The target was a DUF6123 family protein from the Bacillaceae, possibly a single domain of it, with this sequence: MHIDSTGNYIEFLSSKGIHLTENHIAFIYFGKKYTDSEEEVVNVAIETTLKVQVKFEGSYYIALLEAMKQAGVENYFEAKRFVQKNRIVPKTLHREKQPQNSI

The site was a largely helical surface, with an aromatic patch at Phe27, Phe30 and Tyr34, a stretch running from Gly58 to Gln70, and charged loops nearby. The binder was a nanobody, numbered here sequentially along its chain, and it began as: QVQLVESGGGLVQAGGSLRLSCAASGSISGTLTVGWYRQAPGKQRELVATITSGGGTAYADSVKGRFTISRDNAKNTVYLQMNSLKPEDTAVYYCRHVLPELRRLNSYWGQGTQVTVSS

Computed backbone of the complex, before any changes:
């Protein structure tokens, strides 16, 4: 079972302790509108971003939506298959090639 | 491999302006989605501006009307023009390029450039 409304999905995340900021939500809806994506596809992009990045990262989310749109993804099933086919969601989170220099 | 270098940070008085640059080097194919993020001490890193691969732009509400993101594809460089700066804009600013091959989490962060806005 999956949530097909983005608004309901955001509320579901909040009920599970994942609180997206107003800024996150603004970038979510920008991405949806910019790519003309169905809400089910947006929800998969949000889910995937959270799993891969540990937190919501708007530029990654937008790039993922663009890639799905270019691939012709139109629904939940196609979105999940796209993510799996491209191995975007590793089960073990680890850092790859990130600069760790804060100072 | 892709290397990102942020520059243009510094100390500026409130109301002033700075232009940040994010230069990318290495093997890049195509136009990338880029985000400028900032991290103030003790806070989480947040996206403040993004430019899509197709040239669309979006901004956090806190910077709308003051910041402008742009890209020069010939130089492989993305800019953040920051006007009407406020002390609340004080942070380390990072750029992030999201590579088209999402399979291996191909995105890179720069080292960051400090912006300090004095009151």
């Amino acid at each position: 079972m999956h949530i097909d409304s983005t608004g309901n999905y955001i509320e579901f995340l909040s009920s599970k302790g994942i609180h997206l900021t107003e800024n996150h939500i603004a970038f979510i809806y920008f991405g949806k509108k910019y790519t003309d994506s169905e809400e089910e596809v947006v929800n998969v992009a949000i889910e995937t971003t959270l799993k891969v990045q540990v937190k919501f990262e708007g530029s990654y989310y937008i790039a993922l939506l663009e890639a799905m749109k270019q691939a012709g993804v139109e629904n939940y099933f196609e979105a999940k298959r796209f993510v799996q086919k491209n191995r975007i969601v590793p089960k073990t989170l680890h850092r790859e090639k990130q600069p760790q220099n804060s100072i | 491999q892709v290397q990102l270098v942020e520059s243009g940070g510094g100390l500026v008085q409130a109301g002033g302006s700075l232009r940040l640059s994010c230069a990318a080097s290495g093997s890049i194919s195509g136009t990338l989605t880029v985000g400028w993020y900032r991290q103030a001490p003790g806070k989480q890193r947040e996206l403040v501006a993004t430019i899509t691969s197709g040239g669309g732009t979006a901004y956090a509400d806190s910077v709308k009307g003051r910041f402008t993101i742009s890209r020069d594809n010939a130089k492989n460089t993305v800019y953040l023009q920051m006007n009407s700066l406020k002390p609340e804009d004080t942070a380390v600013y990072y750029c992030r390029h999201v590579l088209p091959e999402l399979r291996r989490l191909n995105s890179y962060w720069g080292q960051g450039t400090q912006v300090t806005v004095s009151s």

All the structures and binding effects that follow came from computation, with no measurement behind them. Each variant was built on the best design so far, the reference, and compared with it.

The first variant combined Leu102Asn and Asn106Asp in CDR3, and predicted binding improved. Leu102 had rested against the target's Leu64 and Ile88, whereas Asn102 found no lasting partner. Position 106 went the other way, from no stable contact to a salt bridge with the target's Lys91. That charge pair plausibly outweighed the lost hydrophobic contact, and both mutations were kept.

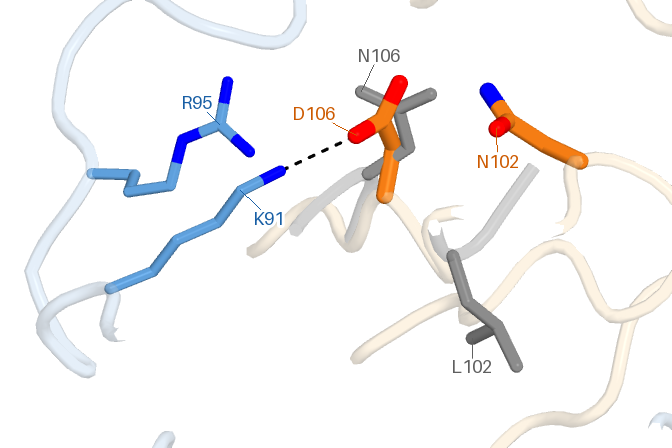
Leu102Asn and Asn106Asp near target Lys91 and Arg95, with the old binder overlaid on the new pose, old side chains in gray, new ones in orange and target residues in blue. Dashes in these pictures mark polar contacts in a single prediction; the text goes by what most predictions agree on, which may be fewer bonds.

Next came Ala58Gly in CDR2 with Val98Asp and Arg103Gly in CDR3, together predicted to strengthen binding. Val98 had lain against the target's Tyr60 and Ala63. Asp98 stayed against Tyr60 and added hydrogen bonds to its backbone and to Ser59, suggesting that this spot suited a polar acceptor. The glycines mostly gave up contact, Gly58 with Phe27 and Phe30 and Gly103 with Asn86. No mutation could be credited separately, and all three entered the reference.

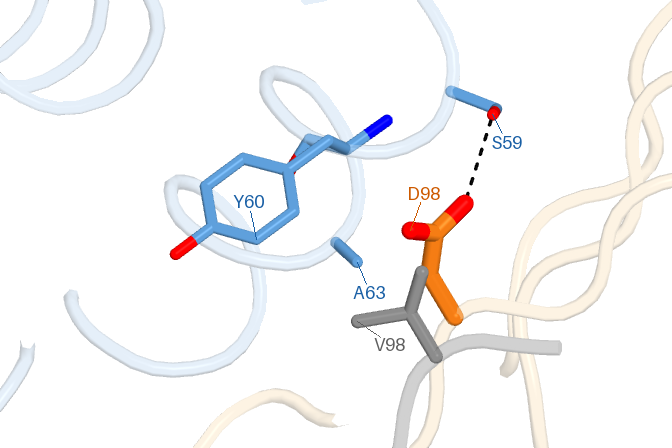
Val98Asp beside target Ser59, Tyr60 and Ala63.

With Gly35Ser in CDR1 and Gly54Val and Tyr59Trp in CDR2, predicted binding was reduced. Ser35 gained a hydrogen bond to the target's Ser59, but the binder's Tyr37 lost its own, so one donor may simply have displaced another. Val54 leaned on Tyr34 in place of the glycine's backbone hydrogen bond to Glu66, while Trp59 only grazed Phe27, as the tyrosine had. The variant was dropped.

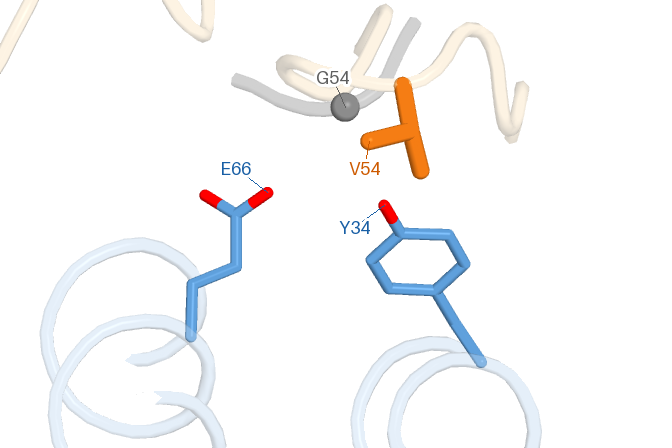
Gly54Val with target Tyr34 and Glu66.

Gly56Ser in CDR2 and Glu101Gln in CDR3 left predicted binding essentially unchanged. Ser56 settled against the target's Tyr34, which the glycine had only brushed, and the backbone of binder Gly54 switched its hydrogen bond from Glu66 to Tyr34. Position 101 had no stable partner either way. This looked like an even exchange, and the reference stood.

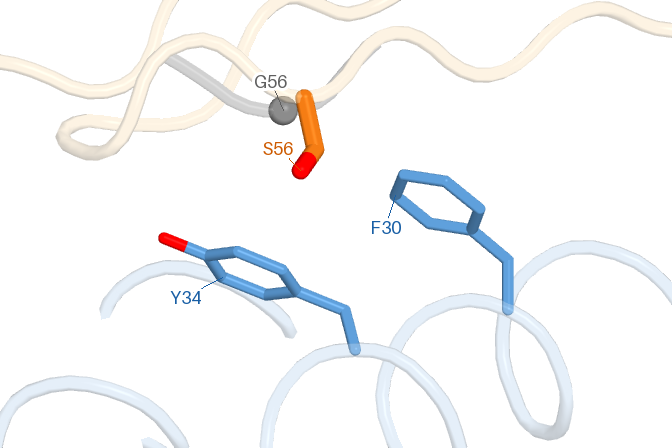
Gly56Ser near target Phe30 and Tyr34.

A variant carrying Tyr59Met in CDR2 and Gly103Arg in CDR3 was predicted to bind far worse and was discarded. Both original residues had made only glancing contact, Tyr59 with the target's Phe27 and Gly103 with Asn86 and Ile88. The variant could not be placed reliably on the target, so contacts offered no explanation. Arg103 had been accommodated in the starting design, which argued against any general ban on arginine there.

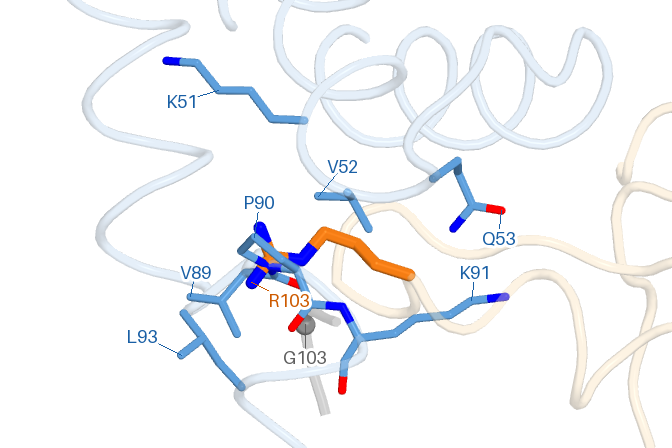
Gly103Arg, with the variant overlaid on the earlier pose, near target residues including Gln53, Val89 and Lys91.

Pairing Gly54Arg with Gly56Ser in CDR2 made no appreciable difference to predicted binding. Both new side chains lay against the target's Tyr34, but the backbone hydrogen bond from position 54 to Glu66 disappeared. The gain and loss may have cancelled, and neither mutation was retained.

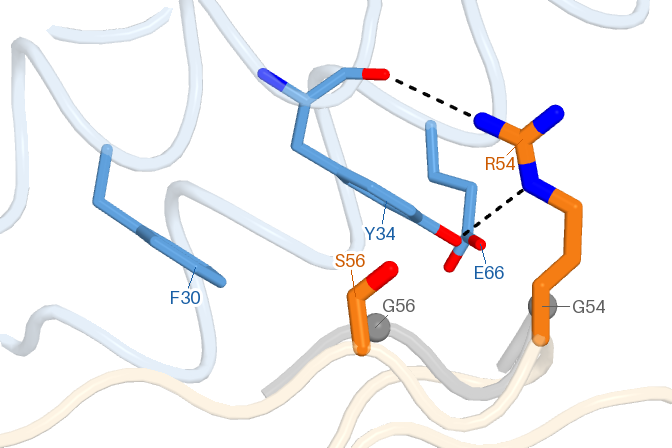
Gly54Arg and Gly56Ser with target Phe30, Tyr34 and Glu66.

Gly35Lys in CDR1, Gly58Arg in CDR2 and Asp98Val in CDR3 were predicted to weaken binding sharply. No trustworthy complex emerged, so any explanation was tentative. Long, charged side chains had replaced glycines lying close to the target's Ser59 and to Phe27 and Phe30, where room may have been scarce. Valine also could not make the side-chain hydrogen bonds of Asp98. The reference was kept.

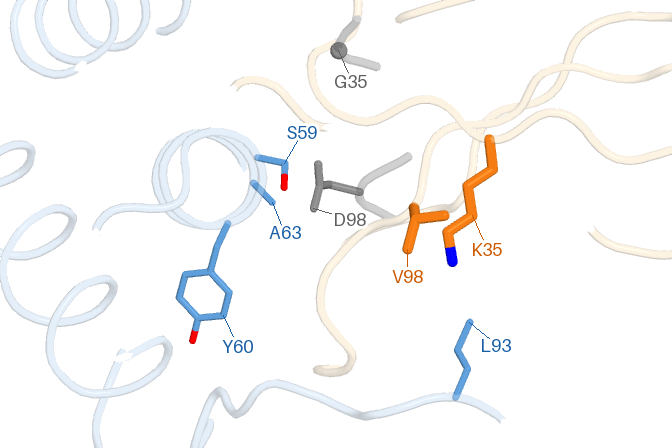
Asp98Val and Gly35Lys near target Ser59, Tyr60, Ala63 and Leu93.

When Gly54Arg in CDR2 was combined with Asn102Gly in CDR3, predicted binding held level. Here Arg54 formed a salt bridge with the target's Glu66, replacing the backbone hydrogen bond, and position 102 remained without a partner. An exposed salt bridge competes with water, which might explain why the variant earned no promotion.

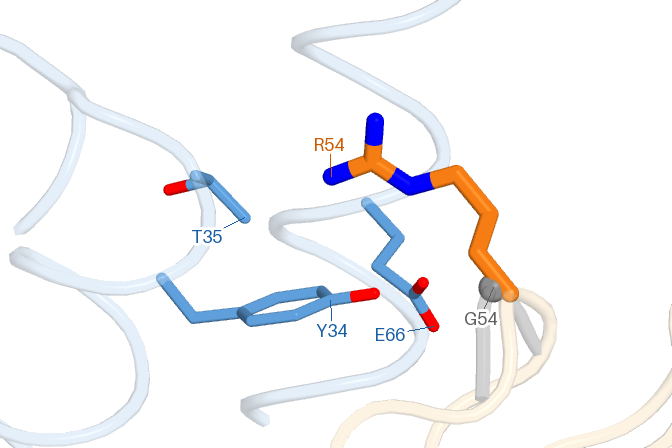
Gly54Arg among target Tyr34, Thr35 and Glu66.

Thr31Ser in CDR1 together with Gly54Arg in CDR2 gave about the same predicted binding as the reference, which stayed. Position 31 made no lasting contact before or after, and this time Arg54 preserved the backbone hydrogen bond to the target's Glu66. Having behaved differently in each variant, the arginine seemed to have no strongly preferred partner.

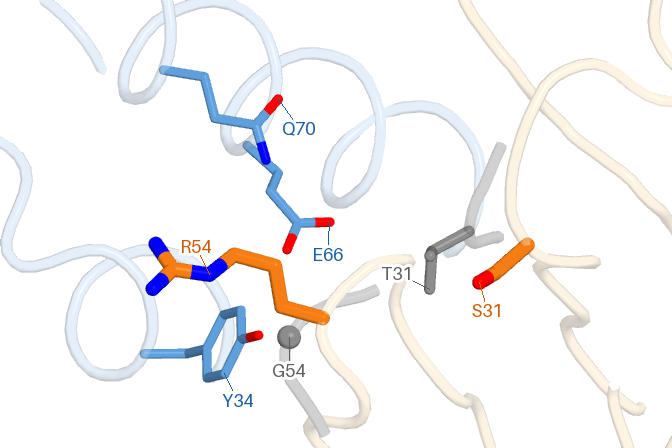
Gly54Arg and Thr31Ser with target Tyr34, Glu66 and Gln70.

The CDR2 mutations Ser53Lys and Thr57Ser left predicted binding unchanged. Lys53 kept the backbone hydrogen bond to the target's Glu66, but traded the serine's side-chain bond to that residue for one to Gln70. Ser57 skimmed Phe30 much as the threonine had. One polar contact apparently stood in for another, and neither mutation was adopted.

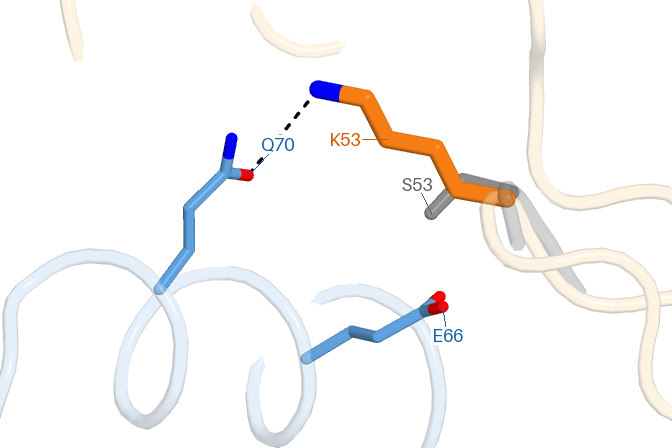
Ser53Lys beside target Glu66 and Gln70.

Gly56Glu in CDR2 and Pro100Leu in CDR3 improved predicted binding. Glu56 lay against the target's Tyr34, and Leu100 reached Ala67, where the proline had made no stable contact. The binder's Leu32 also settled onto Ala63, Glu66 and Ala67, while hydrogen bonds to Glu66 from Thr33 and the backbones of Ser53 and Gly54 were lost. Since Ser56 had reached Tyr34 without benefit, the new hydrophobic cover on the helix was an appealing explanation, though the mutations were not separated. Both were carried forward.

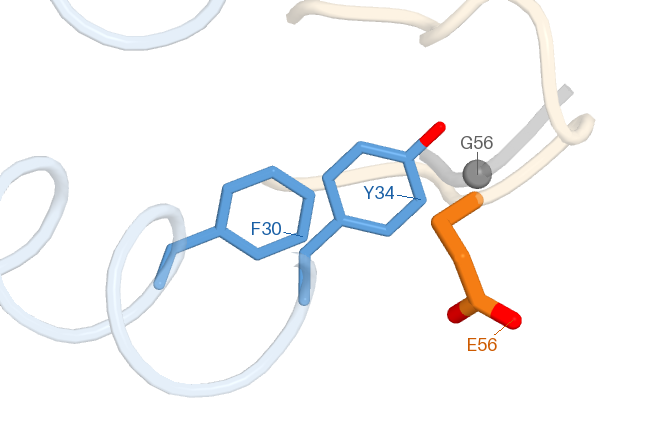
Gly56Glu near target Phe30 and Tyr34.

For Thr33Val in CDR1 with Tyr108Leu in CDR3, predicted binding stayed much the same. Valine, close to threonine in shape, kept the contacts with the target's Ser59, Ile62 and Ala63 but lost the hydrogen bond to the Ser59 backbone. Position 108 had no steady partner in either form. Fit seemed to matter more than the hydroxyl at position 33, and the reference remained.

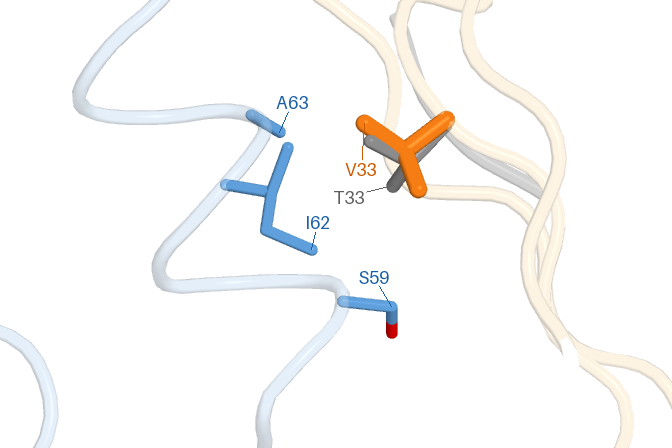
Thr33Val with target Ser59, Ile62 and Ala63.

Three CDR3 mutations, Arg96Asn, Arg104Thr and Leu105Trp, greatly reduced predicted binding. Arg96 had hydrogen-bonded to the target's Gln53 and lain along Glu57, whereas the shorter asparagine bonded to Ser59 instead. Trp105 kept Tyr60 and Ala63 but exchanged Leu64 for Ile88, and the binder's Leu32 came away from Glu66 and Ala67. Thr104 removed a positive charge from beside Lys91, yet any relief was apparently outweighed by lost reach at 96 or added bulk at 105. None was kept.

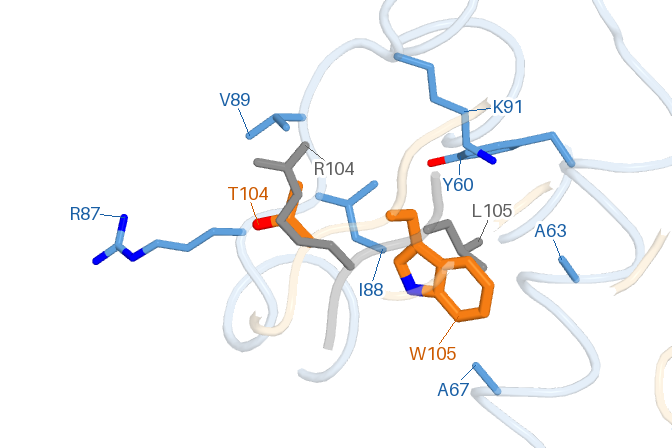
Leu105Trp and Arg104Thr near target residues including Tyr60, Ala63, Ile88 and Lys91.

The variant with Asp98Leu and Tyr108Glu, both in CDR3, was predicted to bind worse and was set aside. Leu98 touched the target's Ser59, Tyr60 and Ala63 but lost the aspartate's hydrogen bonds, and the framework salt bridge from binder Arg45 to target Glu57 also went. Glu108 found no partner, making position 98 the likelier cause, in keeping with the earlier variants that exchanged valine and aspartate there.

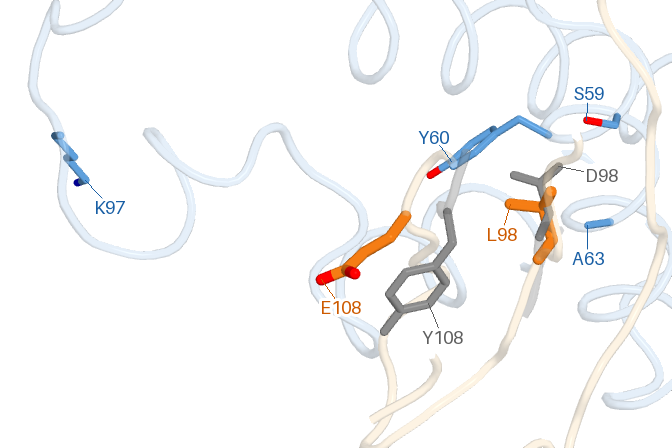
Asp98Leu and Tyr108Glu with target Ser59, Tyr60, Ala63 and Lys97.

Predicted binding was unaffected by Tyr59Phe in CDR2 combined with Arg104His and Tyr108Met in CDR3. Phe59 grazed the target's Phe27 just as tyrosine had, and Met108 made no lasting contact. His104 removed the like-charge approach to Lys91 and only brushed Asn86 and Arg87, suggesting that the repulsion had cost little. The reference did not change.

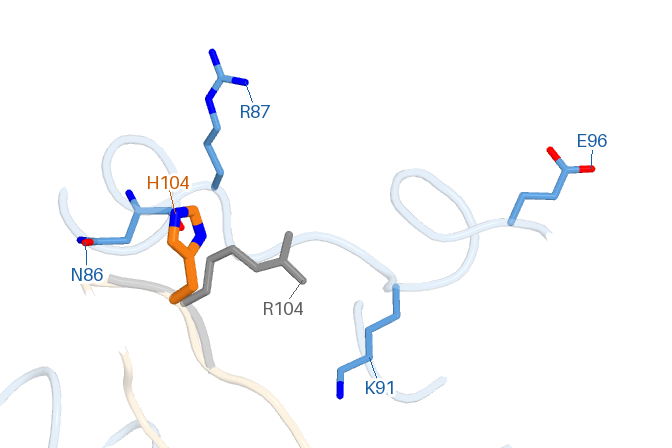
Arg104His near target Asn86, Arg87, Lys91 and Glu96.

Glu56Ser and Gly58Tyr in CDR2 were predicted to weaken binding severely. Ser56 still lay against the target's Tyr34, and Tyr58 pressed onto Phe27 and Phe30, which the glycine had hardly reached. But binder Leu47 lost its backbone hydrogen bond to Asn23, Thr50 lost Phe30, and Thr33 loosened from Ser59. The large ring may have wedged the surfaces apart, although losing Glu56 could also have contributed. The variant was rejected.

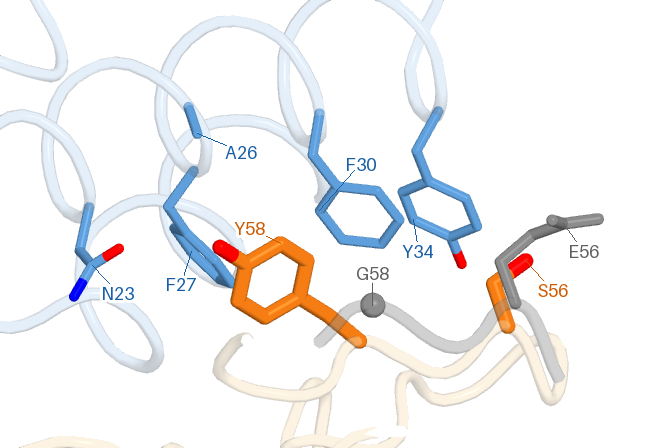
Gly58Tyr and Glu56Ser with target Asn23, Phe27, Phe30 and Tyr34.

The best design overall therefore carried Gly56Glu, Ala58Gly, Val98Asp, Pro100Leu, Leu102Asn, Arg103Gly and Asn106Asp. It was predicted to bind far better than the start, through a confidently modelled interface, and its sequence was: QVQLVESGGGLVQAGGSLRLSCAASGSISGTLTVGWYRQAPGKQRELVATITSGGETGYADSVKGRFTISRDNAKNTVYLQMNSLKPEDTAVYYCRHDLLENGRLDSYWGQGTQVTVSS

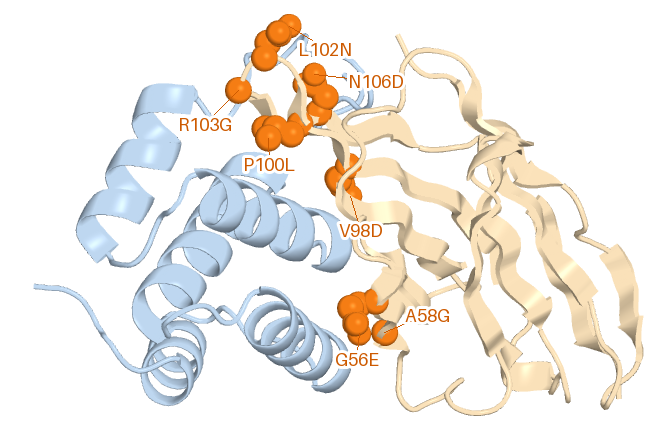
The final complex, with the target in pale blue, the binder in pale orange and side chains that differ from the start as orange spheres.

Taken together, and allowing that mutations always came in groups, the predictions favored a binder that hydrogen-bonded around the target's Ser59 and Tyr60, through Asp98 and framework Tyr37, and covered the helix from Ala63 to Ala67 with leucines at 32, 100 and 105. They favored an acid at 106 facing Lys91, a long arginine at 96 reaching Gln53, and a compact side chain at 33. The aromatic patch was best met by Leu47, Thr50, Thr52 and Glu56, with position 58 left small and position 59 tyrosine or phenylalanine. Extra positive charge near Glu66 brought no predicted gain. The changes to avoid, on these predictions, were bulk at 35, 58 or 105, a shortened side chain at 96, and a hydrophobic replacement for Asp98.